Mutating a minibinder against rhodocoxin

The target is rhodocoxin, from Actinomycetes.

Target sequence: MPKITYIAVDATETVLDLPVGTSLMRGALTNDVDGIVGQCGGFAQCATCHVYVDPEDLDRLAPMEEEEDGMLDFTVCARADNSRLGCQVKVTDALDGLVVRLPESQA

Starting binder: GRKHILTKIRNKDGSVNAILEADGRTYPVPIEANRGSSAHKRSMRRMIKAMREIKKHASREIAILFMLGIADAMANKRSATKEVIQ

Predicted starting complex, target first:
């Protein structure tokens, strides 16, 4: 299983083994990672799953779709060039070792 | 102009229709319950369109509150609620 690292605001690191096809948001929620709110577990509202992808890993991700780009303008914390919506990033073998940082708040 | 009314209606299929009244305008947001790729993208586009209109006619902060209210209604599976947004 690919390993995904979530870094909280307080620098706490959580490393999860996630099945391929699982979103970063669902992986965090299923494993009780603080700092992400899971609206994408069945709803169109995904702006509460905001993450900052480690700049060293950013090029490993597929380009975001227009819908994700539009939603990122409405995250509670500031959008950055390395912002993604965790519900839109699906785990693949190519993303093994991916590191994301969680914003201070989602709501 | 800080009084805004969010009306949320849960349909029998689990989807939520939302209506925000702000500054004499109505913003209908048909939220799909189906979580298939196509339905999800349509719902995202409709949400984004609604939030951009709210940002234009009120504020980004009100648009975020609208988004959070819709997400809460969908998570709680309530039939209809009415919220006053500051």
């Amino acid at each position: 299983m690919p390993k995904i690292t979530y870094i909280a605001v307080d620098a706490t690191e959580t490393v999860l083994d996630l099945p391929v096809g699982t979103s970063l948001m669902r992986g965090a929620l299923t494993n009780d990672v603080d700092g992400i709110v899971g609206q994408c577990g069945g709803f169109a509202q995904c702006a509460t799953c905001h993450v900052y992808v480690d700049p060293e890993d950013l090029d490993r991700l597929a380009p975001m779709e227009e819908e994700e780009d539009g939603m990122l303008d409405f995250t509670v914390c500031a959008r950055a060039d390395n912002s993604r919506l965790g519900c839109q990033v699906k785990v693949t073998d190519a993303l093994d070792g991916l590191v994301v940082r969680l914003p201070e708040s989602q709501a | 102009g800080r009084k805004h009314i969010l009306t949320k209606i849960r349909n029998k299929d689990g989807s939520v229709n939302a209506i925000l009244e702000a500054d004499g305008r109505t913003y209908p947001v048909p939220i799909e319950a189906n979580r298939g790729s196509s339905a999800h993208k349509r719902s995202m586009r409709r949400m984004i369109k609604a939030m951009r209109e709210i940002k234009k006619h009120a504020s980004r902060e009100i648009a975020i509150l609208f988004m959070l209210g819709i997400a809460d209604a969908m998570a709680n599976k309530r039939s209809a609620t009415k919220e006053v947004i500051q």

Every structure and every effect on binding described here is computed, not measured.

1. Does V29L compromise predicted recognition of the target? No, recognition is about the same. Binder position 29 lies on the third strand, where neither valine nor the slightly larger leucine makes steady contact with the target. The starting binder remains the working design.

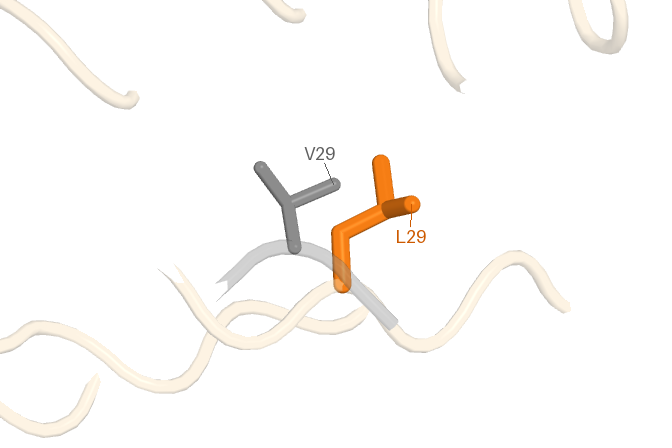
V29L, with no target residue near enough to draw; close-ups show the old side chain in gray, the new in orange and target residues in blue. In every panel, a dashed line is a polar contact in that particular model; the discussion ignores those that don't recur across predictions.

2. Would I48L strengthen the binder's modelled grip? No, binding stays roughly where it was. On the binder's first helix, Ile48 rests against the target's Glu67, Gly70 and Met71, and leucine reaches the same residues. Binder Ala71 also picks up target Cys40. The patch seems to accept either shape of a hydrophobic side chain this size, and Ile48 stays.

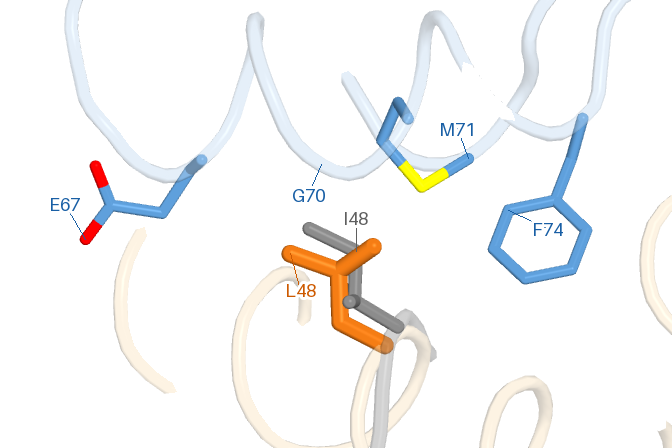
I48L beside target Glu67, Gly70, Met71 and Phe74.

3. In which direction do R35E, M67V and M74F together push predicted binding? Upward. In a binder loop, Arg35 had no steady partner, whereas Glu35 lies against target Phe43. On the second helix, Val67 keeps methionine's contact with target Met71 but gives up Ala47. The binder's Met74 only grazed target Phe43, while its new Phe74 meets both that ring and Cys40. Binder Ala71 loses target Gln39. Covering an aromatic side chain plausibly helps, though no single mutation can take the credit. This variant becomes the working design.

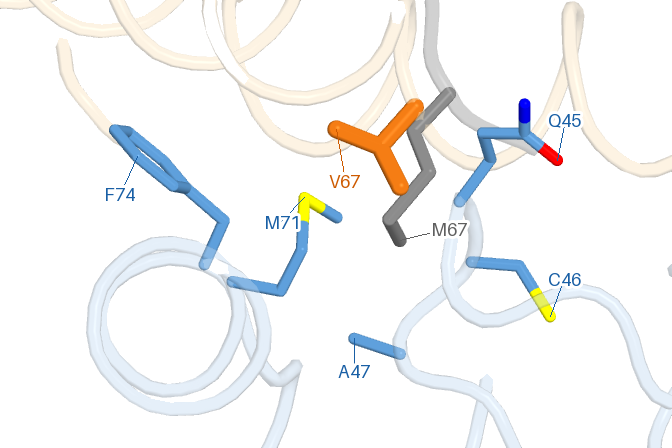
M67V beside target Gln45, Cys46, Ala47, Met71 and Phe74.

4. Do E35S, K55R and A71L weaken or strengthen the predicted grip? They weaken it greatly. In the working design, binder Glu35 touches target Phe43, Lys55 touches target Phe74, and Ala71 sits against target Cys46. The variant cannot be placed on the target reliably, so its contacts are unknown. Leucine may be too bulky for alanine's spot, but the other mutations could also be responsible.

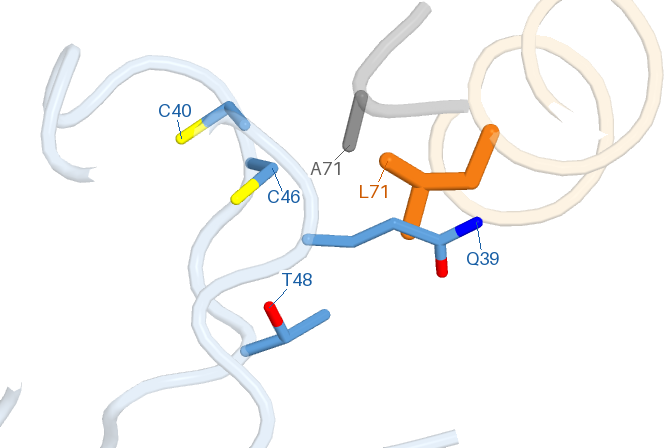
A71L beside target Gln39, Cys40, Cys46 and Thr48.

5. Is a variant with I64L, V67T and L68E predicted to be at least as good as the working design? No, it falls far short. All three sites are on the binder's second helix, where Ile64 meets target Phe74 and Val76, Val67 meets Met71, and Leu68 meets Ala107. No trustworthy binding arrangement emerges for the variant. A likely difficulty is that it brings a hydroxyl and a charge to a hydrophobic face, where burying either is costly.

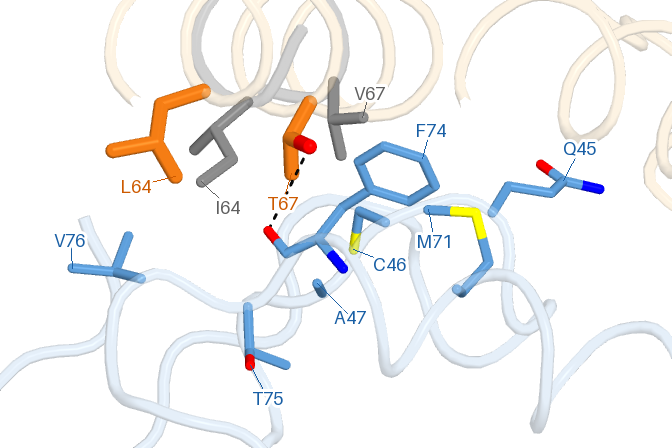
V67T and I64L beside target Gln45, Cys46, Ala47, Met71, Phe74, Thr75 and Val76.

6. Does R10F weaken or strengthen the computed association? It weakens it. Position 10 is on the binder's first strand, and neither arginine nor phenylalanine has a steady target partner there. The contacts do not explain the loss, and Arg10 is retained.

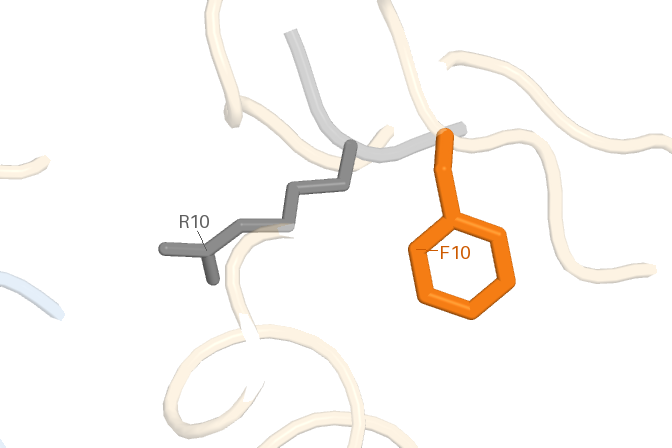
R10F, with the old binder laid onto the new pose and no target residue near enough to draw.

7. Do I48V, R60S and F74L compromise predicted recognition? Yes, severely. The shorter binder Val48 keeps target Gly70 and Met71 but loses Glu67. Binder Arg60 hydrogen-bonded to the backbone of target Asp73 and Thr75, and serine holds neither. Binder Leu74 merely brushes target Gln45, leaving Cys40 and Phe43. Binder Leu68 gains target Val76, but Lys41 slips off target Glu67 and Arg52 off target Phe74. Shrinking three interface side chains at once probably gives up too much.

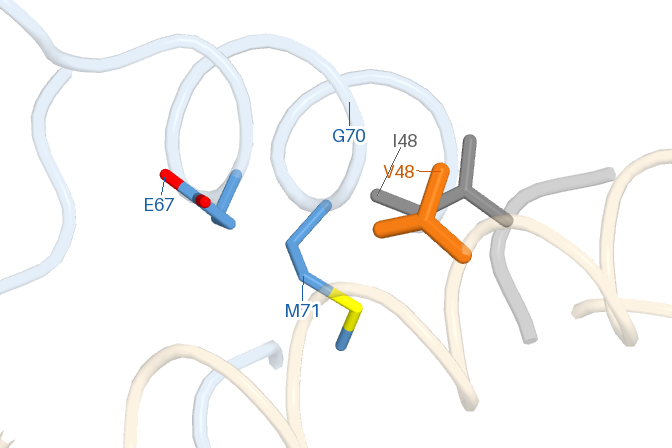
I48V beside target Glu67, Gly70 and Met71.

8. Would K12E, E35R and V67M strengthen the modelled grip? No, they weaken it sharply. Binder loop position 12 has no steady contact before or after. Arg35 gives up target Phe43, as does the binder's Phe74. Yet binder Met67 reaches target Cys46 and Ala47 as well as Met71, Met51 gains target Met71, Ser43 hydrogen-bonds to target Gln45, and the Leu68 backbone bonds to target Gln39. These additions do not rescue the variant, which suggests that covering target Phe43 matters more, although the charge reversals may also contribute.

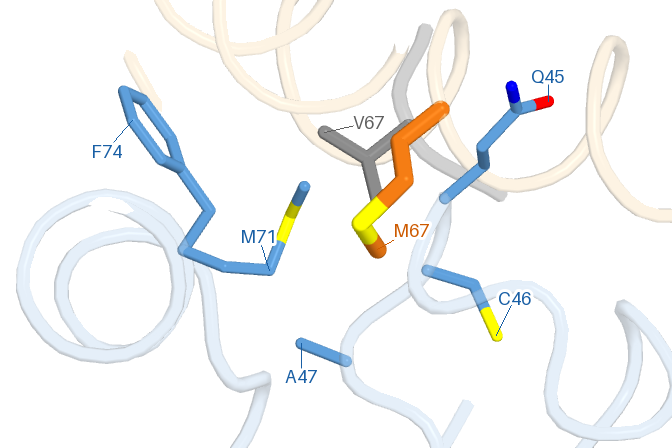
V67M beside target Gln45, Cys46, Ala47, Met71 and Phe74.

9. Which way do E35M, R45S and I64V push predicted binding? Steeply downward. Binder Met35 still touches target Phe43, and Val64 still touches target Phe74 and Val76. On the first helix, however, Arg45 formed a salt bridge with target Glu67, which serine hardly reaches. Binder Arg52 loses target Phe74 and binder Phe74 loses target Phe43, while Leu68 gains target Val76. The missing charge pair is a reasonable suspect, though it is not tested alone.

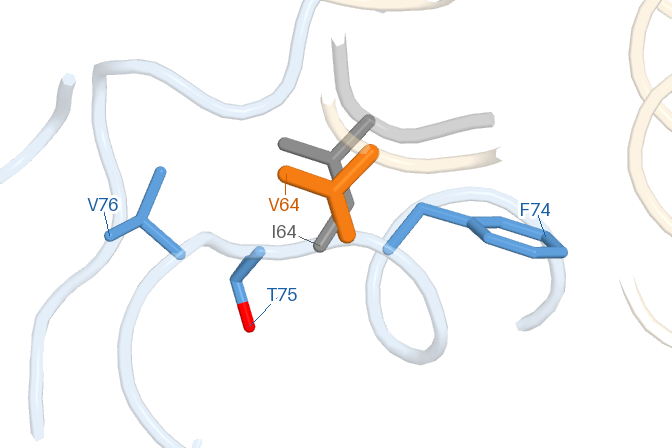
I64V beside target Phe74, Thr75 and Val76.

10. Is the predicted grip weaker or stronger with K41F, I48L and V67S? Much weaker. Binder Lys41 formed a salt bridge with target Glu65 and leaned on Glu67, while Ile48 and Val67 both touched target Met71. The variant's placement is too uncertain to read new contacts. Since I48L was tolerated alone in the starting binder, suspicion falls on removing a positive charge beside glutamates and putting a small polar group beside methionine.

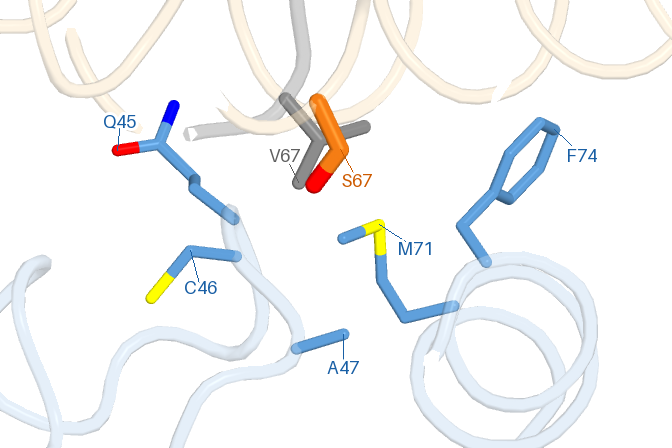
V67S beside target Gln45, Cys46, Ala47, Met71 and Phe74.

11. Does M44W at least match the working design in predicted binding? No, it falls well below. Met44, on the binder's first helix, fits against target Gln45, Glu67 and Met71. Tryptophan touches target Ala44, Glu67, Glu68, Met71 and Gln88, and hydrogen-bonds to the Ala44 backbone. Binder Ala71 regains target Gln39, while Lys41 loses target Glu67. Here a single mutation is responsible, and wider contact does not mean better fit: the rigid ring may crowd a site that flexible methionine fills comfortably.

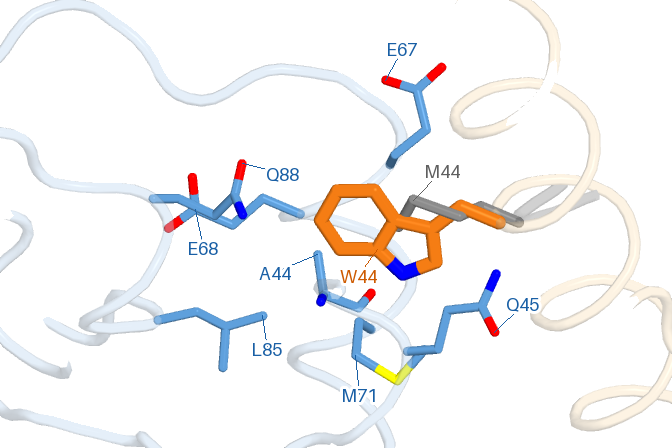
M44W beside target Ala44, Gln45, Glu67, Glu68, Met71, Leu85 and Gln88.

12. Do I31V, R45Q and L68M weaken or strengthen the computed association? They weaken it substantially. Position 31, on the binder's third strand, has no steady contact in either form. Binder Gln45 still touches target Glu67, but a neutral hydrogen bond replaces the salt bridge. Binder Met68 adds target Thr48 to Ala107, and Glu35 gains a hydrogen bond to target Gln88 and a salt bridge to Lys90. As with R45S, the result hints that the charge of binder Arg45 matters, without isolating it.

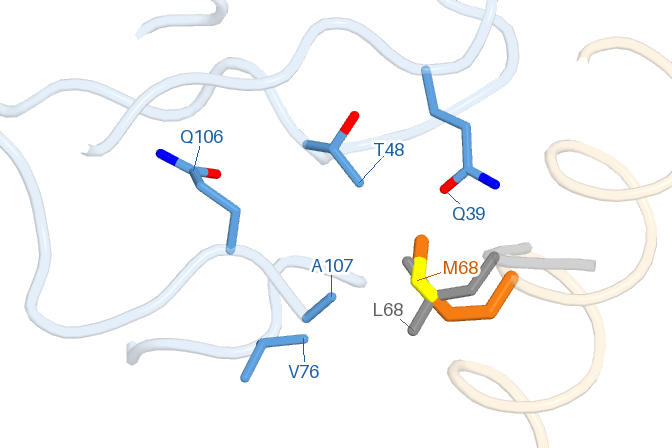
L68M beside target Gln39, Thr48, Val76, Gln106 and Ala107.

13. Do E35K, A50I and F74I compromise predicted recognition? Yes, recognition suffers. Binder Lys35 only skims target Gly42 and Phe43, where glutamate lay against the ring. Binder Ile74 keeps target Cys40 but loses Phe43. Position 50, on the first helix, has no steady partner either way. Poorer coverage of target Phe43 is again a plausible cause.

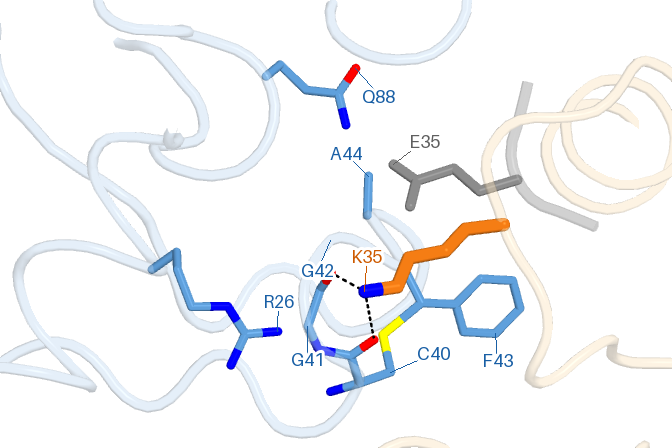
E35K beside target Arg26, Cys40, Gly41, Gly42, Phe43, Ala44 and Gln88.

14. Would V67Q, F74I and N76K tighten the modelled grip? No, they loosen it. The polar binder Gln67 touches target Cys46 in place of Met71, and Ile74 again holds Cys40 without Phe43. Position 76, on the second helix, makes no steady contact before or after. Binder Met51 gains target Met71, and Ala71 gains target Gln39 and Cys40, but these apparently cannot replace the lost hydrophobic pairings.

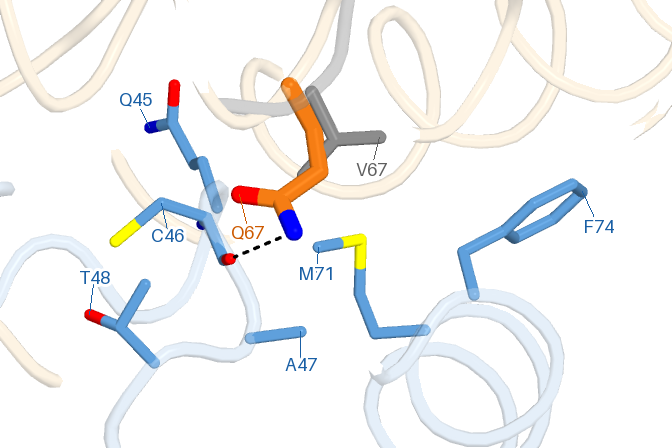
V67Q beside target Gln45, Cys46, Ala47, Thr48, Met71 and Phe74.

15. In which direction does P30H push predicted binding? Upward. Neither proline nor histidine at this position on the binder's third strand steadily touches the target. The changes appear elsewhere: binder Glu35 gains target Ala44, Met44 gains Phe43, and Arg45 gains Glu66. Proline restricts the backbone and lacks an amide hydrogen, so replacing it may let the binder settle differently, though that is an inference. This variant becomes the working design.

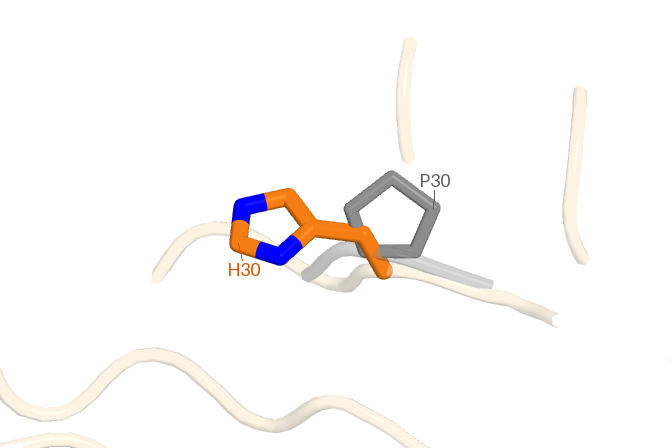
P30H, with no target residue near enough to draw.

16. Does K82L weaken or strengthen the predicted grip? Neither, the grip is essentially unchanged. On the binder's fourth strand, both lysine and leucine lack a steady target partner, so the added hydrophobic surface has no evident use. Lys82 stays.

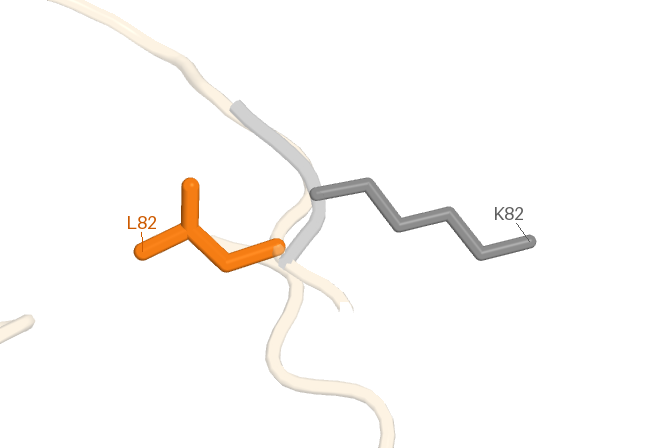
K82L, with no target residue near enough to draw.

17. Is the A50I variant predicted to be at least as good as the working design? Yes, it roughly matches it. Binder position 50 still makes no steady contact, while His40 gains target Phe43 and Arg52 loses target Phe74. This suggests that the earlier loss with E35K, A50I and F74I came from the other two mutations, although the background now includes P30H. With no clear gain, Ala50 stays.

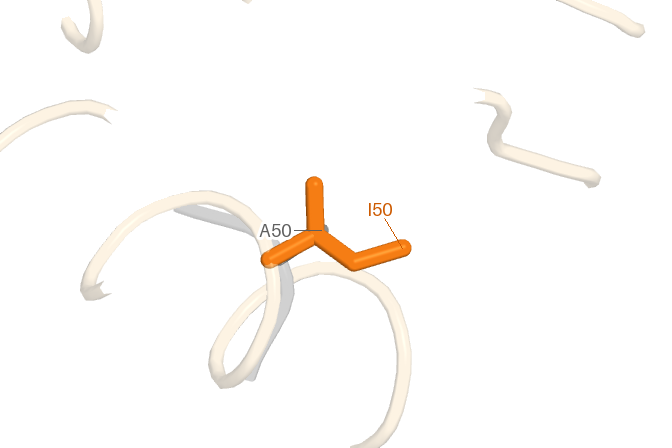
A50I, with no target residue near enough to draw.

18. Do R45H, I48T and R60Y weaken or strengthen the computed association? They weaken it heavily. Binder His45 loses the salt bridge to target Glu67 and scarcely reaches Glu66. Thr48 keeps only target Gly70, giving up Glu67 and Met71. Tyr60 hydrogen-bonds to the backbone of target Asp73 but no longer Thr75. Binder Ile31 also leaves target Phe43, and Arg52 and Lys55 leave target Phe74, while Ala71 gains Gln39. Charge pairing, hydrophobic contact and hydrogen bonding all erode together, so the blame cannot be divided.

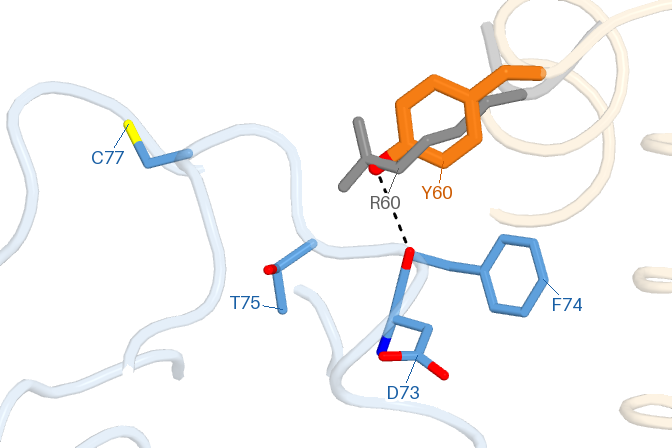
R60Y beside target Asp73, Phe74, Thr75 and Cys77.

The best design overall is variant 15, which carries P30H, R35E, M67V and M74F. It is predicted to bind far better than the starting binder, and its interface is modelled with confidence.

Final binder: GRKHILTKIRNKDGSVNAILEADGRTYPVHIEANEGSSAHKRSMRRMIKAMREIKKHASREIAILFVLGIADAFANKRSATKEVIQ

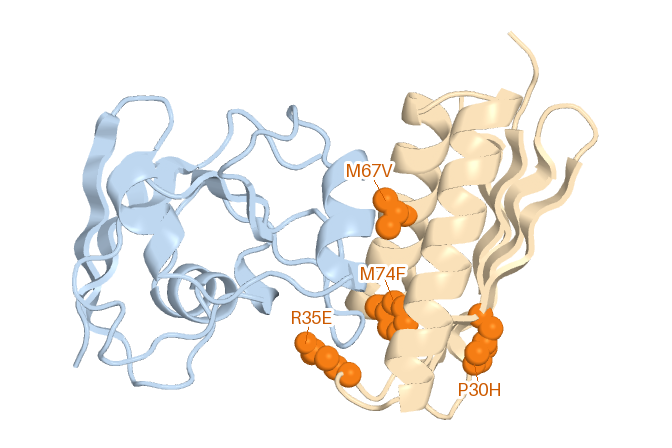
The final complex, with the target in pale blue, the binder in pale orange and side chains that differ from the start as orange spheres.

What, then, does this target want? The predictions favor a largely hydrophobic face around its Phe43, Met71 and Phe74. Target Phe43 is surrounded by binder Ile31, Met44, Met47, Val67, Ile70, Ala71 and Phe74, with His40 hydrogen-bonding to its backbone and Glu35 touching neighboring Ala44. Target Met71 is covered by binder Met44, Met47, Ile48, Met51 and Val67. Target Phe74 lies against binder Met51, Ala63, Ile64 and the long side chains of Arg52 and Lys55. Size appears to matter: the favored binder has flexible methionine at 44, isoleucine or leucine at 48, compact valine at 67, small alanine at 71 and an aromatic ring at 74.

Around that face, the predictions favor long, positive binder side chains: Lys41 paired with target Glu65, Arg45 with Glu67, and Arg60 reaching the backbone of Asp73 and Thr75. Away from the interface, they prefer histidine to proline at binder position 30.

They disfavor tryptophan at binder position 44 and phenylalanine at 10, each tested alone. With less certainty, because these mutations came in groups, they argue against polar residues at 48 and 67, a negative charge at 68, a positive charge at 35, added bulk at 71, and giving up the ring at 74 or the charges at 41, 45 and 60.